The target is the DUF2007 domain-containing protein from Caproiciproducens galactitolivorans.

Target sequence: MEPWSRSEVYVGYSNSTFQDICSLFEVNKIAYDYHVENQFSGMGRMQDRMAVTRENPDFENLYTIYVAKPDLKQAKRILEQANIQ

Starting minibinder sequence: QDPEDRREVQRLRQLVRLARRAFRQSGSSSVEDLAQFFIAEVRREFPEFRRNPRAFVRSREGRRLKALGRDLVRYYERQQQ

Every structure and outcome here comes from computer prediction, and none has been confirmed by experiment.

## Design 1

What happens when the starting binder changes Leu12 to Ser, Phe23 to Tyr and Gly69 to Ala?

Prediction: This is a far poorer predicted binder, with no reliable placement on the target, so the start remains the parent sequence. Only Leu12 originally reaches the target, grazing its Tyr13 and Gln39. Serine removes a nonpolar surface there, but such light contacts hardly explain the loss.

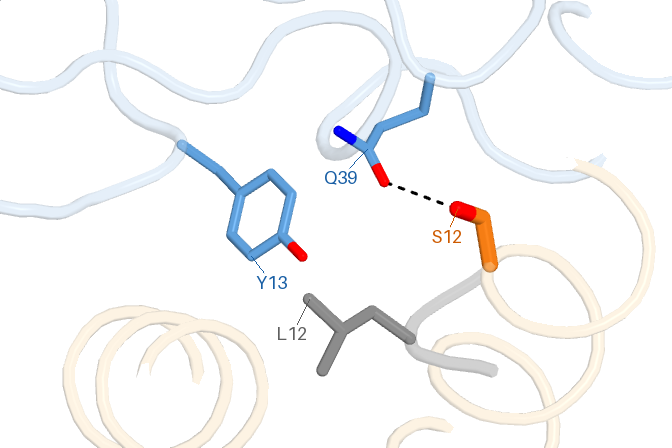
Leu12 to Ser beside Tyr13 and Gln39, with the old side chain gray, the new one orange and target residues blue. Each close-up shows one of several predicted models, with close polar atoms joined by dashes; only those that persist from model to model count as bonds in the text.

## Design 2

How does the binder fare with Gln10 to Arg and Leu68 to Val?

Prediction: It is a much poorer predicted binder, and the parent stays. Gln10 has no lasting contact, whereas Leu68 in helix 5 rests against the target's Tyr13 and Phe59. The shorter valine may fail to reach these rings, though the new complex is too uncertain to tell.

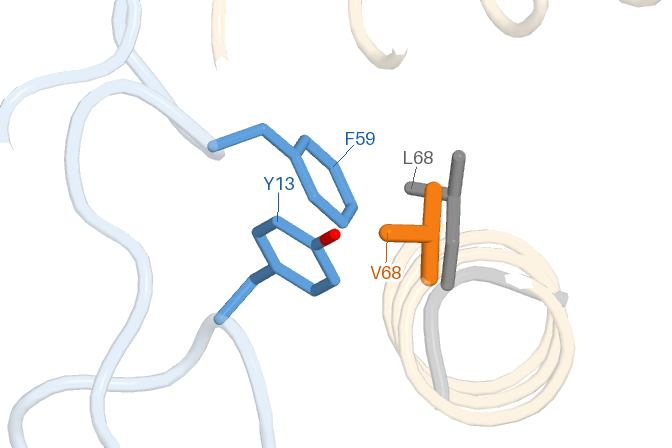
Leu68 to Val, overlaid on the parent's pose, near target Tyr13 and Phe59.

## Design 3

What follows from Arg13 to Glu, Asp71 to Tyr and Leu72 to Lys in the binder?

Prediction: The result, a far poorer predicted binder, is dropped. In the parent, Arg13 touches target Met43, Asp71 hydrogen-bonds to the backbone of target Tyr13, and both Asp71 and Leu72 meet target Phe59. No dependable arrangement replaces this, perhaps because tyrosine is too bulky or lysine too polar for that patch.

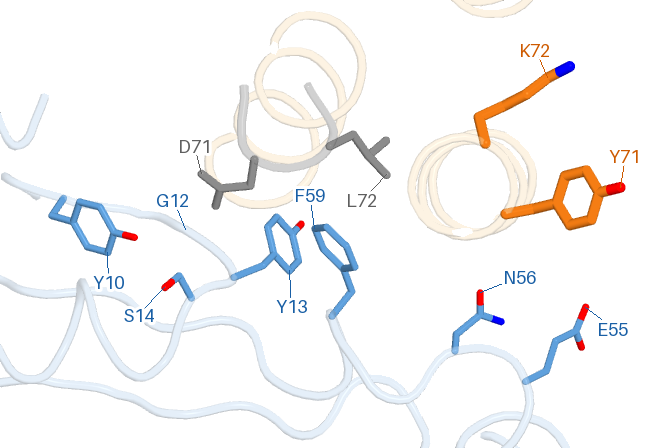
Asp71 to Tyr and Leu72 to Lys, overlaid on the parent's pose, near target Tyr13 and Phe59.

## Design 4

Suppose the binder takes Arg13 to Ala, Arg17 to Lys and Arg70 to Pro. What then?

Prediction: This far poorer predicted binder finds no clear position and is discarded. Arg17 has no regular partner, but Arg13 lies against target Met43 and Arg70 hydrogen-bonds to the backbone of target Val11. Alanine has little reach, while proline cannot donate that bond and may kink helix 5.

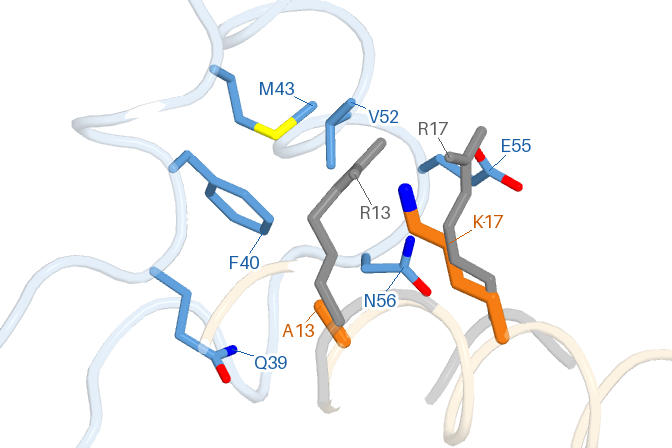
Arg13 to Ala and Arg17 to Lys, overlaid on the parent's pose, near target Gln39, Phe40 and Met43.

## Design 5

What do Phe23 to Tyr and Gly69 to Ala do to the binder on their own?

Prediction: They give a better predicted binder, which becomes the parent sequence. Neither position holds a contact before or after, yet the binder shifts. Its Asp33 now meets target Val52, its Leu34 meets target Phe59, and its Tyr75 hydrogen-bonds to target Asn56. Alanine favors a helix more than glycine does and may steady helix 5, although neither change is tested alone. Design 1 differs only by Leu12 to Ser, which ties its loss to that change.

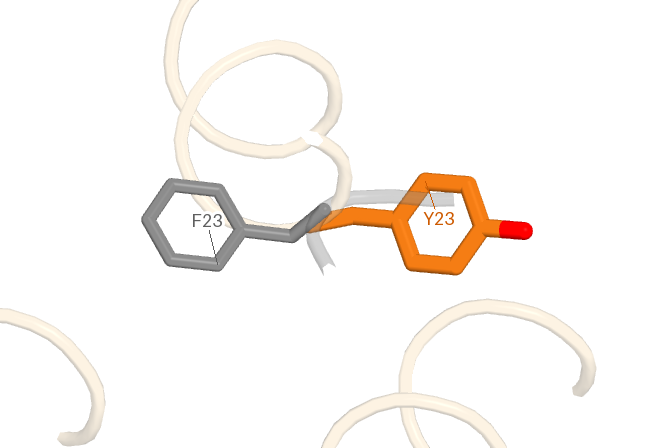
Phe23 to Tyr, with no target residue close enough to draw.

## Design 6

Where do Leu34 to Lys, Arg64 to Gln and Tyr75 to Gln take the new parent?

Prediction: They make it a much poorer predicted binder and are not kept. Binder Leu34 and Tyr75 both lean on target Phe59, which probably suits polar replacements less well. Binder Arg64 touches target Leu62 but sits near the positive target Arg45. Glutamine might ease that repulsion, yet no credible complex emerges.

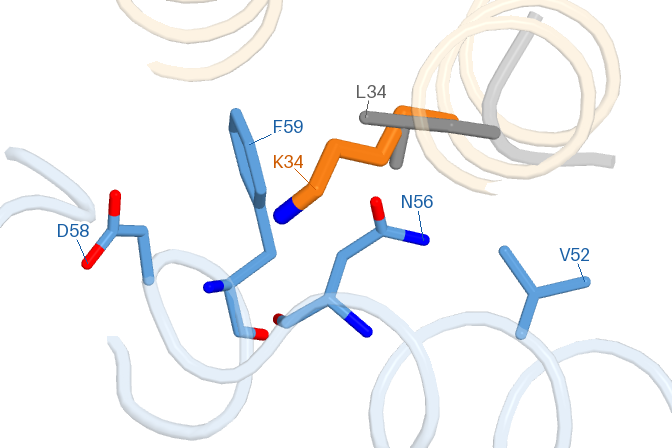
Leu34 to Lys, overlaid on the parent's pose, near target Val52 and Phe59.

## Design 7

What is the effect of Arg54 to Gly and Val73 to Ala in the binder?

Prediction: The design is a poorer predicted binder, so design 5 stands. Neither position engages the target in either form, but binder Tyr75 loses its hydrogen bond to target Asn56. The effect seems indirect: glycine may loosen helix 4, or alanine may give helix 5 less support.

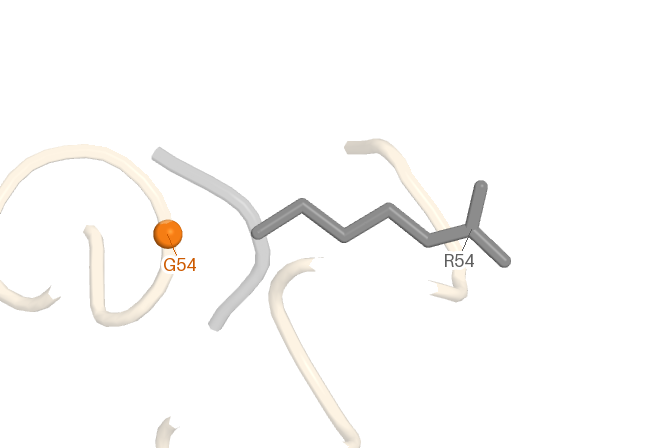
Arg54 to Gly, with no target residue within drawing range.

## Design 8

How does the binder respond to Leu34 to Trp, Arg64 to Trp and Asp71 to Trp?

Prediction: A far poorer predicted binder results, and the parent is retained. Leu34 had met target Phe59, Arg64 target Leu62, and Asp71 target Tyr13 and Phe59. The modelled complex is now unreliable. Large rings may crowd these sites, and tryptophan lacks the carboxylate with which Asp71 can bond to the Tyr13 backbone.

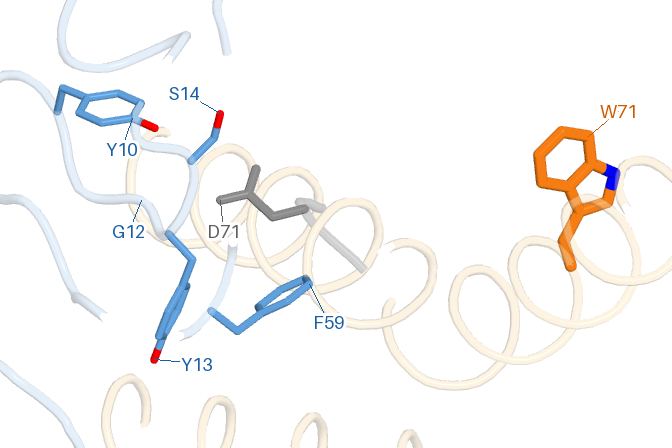
Asp71 to Trp, overlaid on the parent's pose, near target Gly12, Tyr13 and Phe59.

## Design 9

What comes of changing the binder's Phe37 to Ile and Arg63 to Glu?

Prediction: This too is a much poorer predicted binder and is set aside. Ile37 loses the phenylalanine's contact with target Arg49. Glu63 gives up a salt bridge to target Glu8, which it would be expected to repel, and only brushes target Val11. The binder moves, its Arg64 pairing with target Glu37 and its Arg74 bonding to the backbone of target Ile84, but the contacts gained in design 5 disappear.

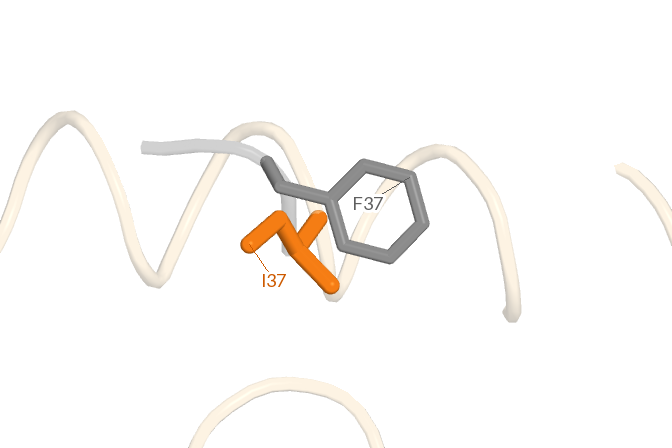
Phe37 to Ile, with the old binder overlaid on the new pose and no target residue near enough to show.

## Design 10

What about Ser30 to Leu, Ala67 to Met and Leu72 to Val in the binder?

Prediction: Together they yield a far poorer predicted binder with an uncertain position, and none is kept. Ser30 had skimmed target Glu55 and Asn56, and Leu72 had just reached target Phe59. Ala67 sits against Val11 on a target strand, where a larger side chain may not fit.

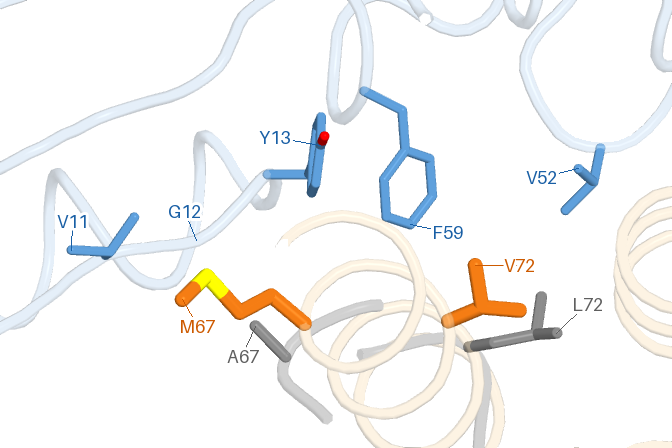
Ala67 to Met and Leu72 to Val near target Val11, Tyr13 and Phe59.

## Design 11

How do Phe37 to Met, Glu41 to Gln and Arg70 to Lys affect the binder?

Prediction: It becomes a much poorer predicted binder, leaving the parent in place. Phe37 had lain against target Arg49, Glu41 had grazed target Arg45, and Arg70 had touched target Gln85 while bonding to the Val11 backbone. The changes look mild, but they remove a ring, a negative charge and a forked hydrogen-bond donor. With no trustworthy complex, the cause stays open.

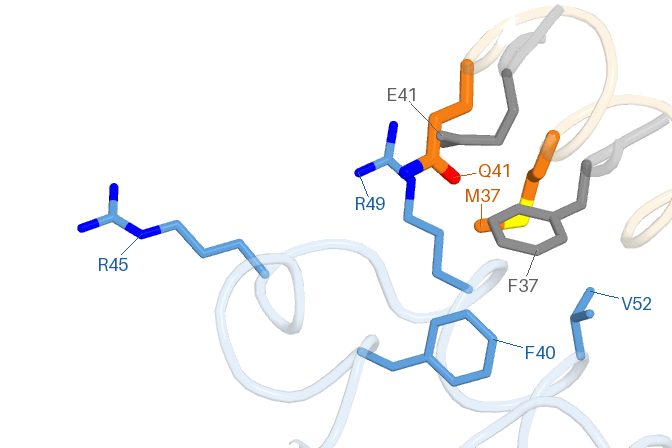
Phe37 to Met and Glu41 to Gln near target Arg45 and Arg49.

## Design 12

What happens with Ser26 to Ala, Phe46 to Leu and Glu61 to Leu in the binder?

Prediction: This is a far better predicted binder and the new parent sequence. None of these positions keeps contact with the target, before or after. The binder resettles so that its Arg13 lies against target Gln39 and Phe40 and hydrogen-bonds to the Gln39 backbone. Meanwhile, binder Asp33 leaves target Val52, Leu34 leaves target Phe59, and Arg63 no longer rests against target Glu8. Alanine and leucine suit helices and may adjust the binder's own fold, but no single change can be credited.

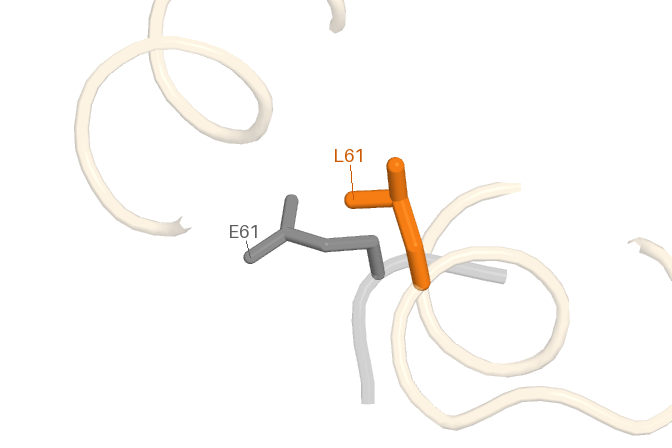
Glu61 to Leu, with no target residue close enough to appear.

## Design 13

What do Leu12 to Ser and Asn52 to Asp do to this parent?

Prediction: They produce a poorer predicted binder, so design 12 stays. Ser12 turns a faint contact with target Gln39 into a hydrogen bond, while position 52 remains out of contact. Binder Arg13 switches its backbone bond from target Gln39 to Asn38, and binder Val16 gains target Tyr13 and Gln39. Both leave target Phe40, which may cost more than the new contacts repay.

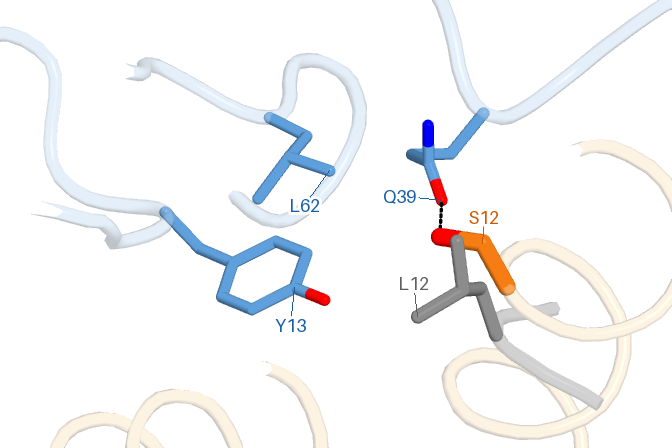
Leu12 to Ser near target Tyr13, Gln39 and Leu62.

## Design 14

How does the binder do with Arg11 to Ala and Arg74 to Asp?

Prediction: It is a poorer predicted binder, and the parent holds. Position 11 has no partner either way. Arg74 hydrogen-bonds to the backbone of target Gln85, whereas Asp74 makes no lasting contact. Aspartate is short and cannot normally donate such a bond, a plausible reason for the decline.

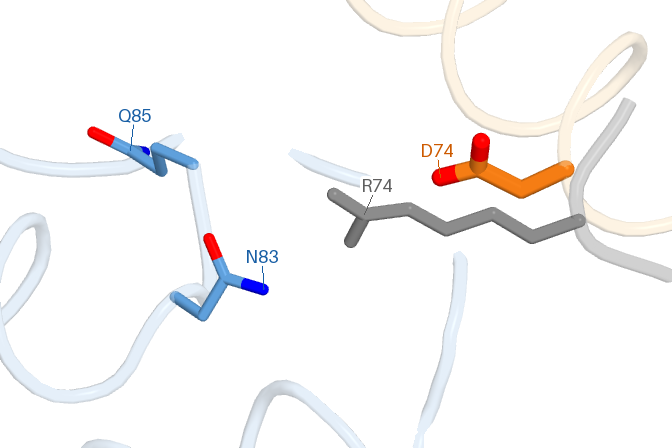
Arg74 to Asp near target Asn83 and Gln85.

## Design 15

What results from Leu12 to Met, Arg13 to Glu and Val16 to Ile in the binder's helix 1?

Prediction: The outcome is a far poorer predicted binder, which is not carried forward. Met12 settles against target Tyr13 and Gln39, and Ile16 adds Gln39 to the valine's partners, Phe40 and Phe59. Glu13 keeps target Phe40, removes the like charge near target Arg45, and trades the Gln39 backbone bond for one to Ser41. However, binder Arg64 loses its salt bridge to target Glu8, and both it and Ala67 leave target Val11. The new fit of helix 1 may displace helix 5.

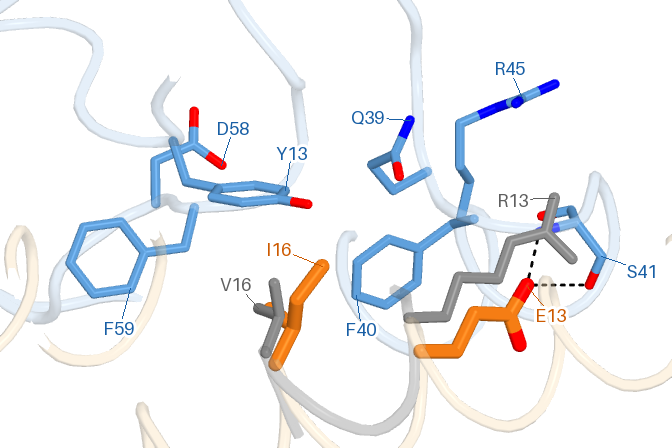
Arg13 to Glu and Val16 to Ile near target Gln39, Phe40, Ser41 and Phe59.

## Design 16

What if the binder changes Arg24 to Met, Ala67 to Val and Arg78 to Gln?

Prediction: It is a much poorer predicted binder, and the changes are dropped. Met24 weakens the arginine's contact with target Asn56, and position 78 stays uninvolved. Val67 touches target Tyr13 as well as Val11, and binder Tyr23 gains a bond to the backbone of target Glu55. Yet binder Arg64 again loses target Glu8 and Val11. As in design 10, extra bulk at position 67 may hold helix 5 away from the strand.

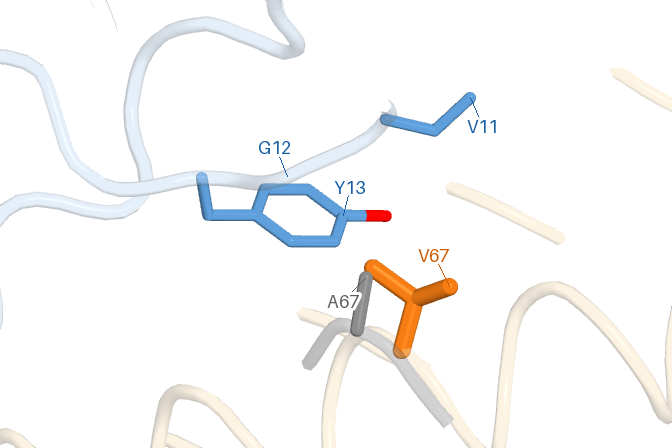
Ala67 to Val near target Val11, Gly12 and Tyr13.

## What the target wants

Design 12 is the best overall, a far better predicted binder than the start, with a confidently modelled interface. It carries Phe23 to Tyr, Ser26 to Ala, Phe46 to Leu, Glu61 to Leu and Gly69 to Ala.

Final sequence: QDPEDRREVQRLRQLVRLARRAYRQAGSSSVEDLAQFFIAEVRRELPEFRRNPRAFVRSRLGRRLKALARDLVRYYERQQQ

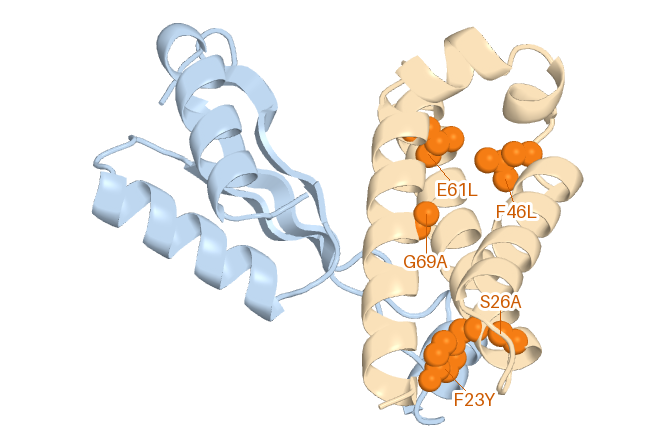
The final complex, with the target pale blue, the binder pale orange and side chains that differ from the start as orange spheres.

The predictions favor nonpolar side chains at binder Val16, Leu68 and Leu72 around target Phe59, with Val16 also covering Phe40 and Leu68 covering Tyr13. Binder Tyr23 and Tyr75 lay their rings against target Pro57, Arg24 meets target Asn56, and a small Ala67 fits against target Val11.

Around these, they favor salt bridges from binder Arg17 to target Asp48 and from Arg64 to target Glu8. Hydrogen bonds reach the target's backbone from binder Arg13 to Gln39, Arg20 to Asp48 and Asp58, Arg70 to Val11, Asp71 to Tyr13, and Arg74 to Gln85.

Since changes come in groups, most cautions are tentative. The predictions disfavor serine at binder position 12, bulk at 67 or 71, polar replacements beside target Phe59, and loss of the backbone-bonding arginines. They favor keeping these contacts while adjusting the binder's supporting positions, often with helix-friendly alanine or leucine, and avoiding glycine or proline within its helices.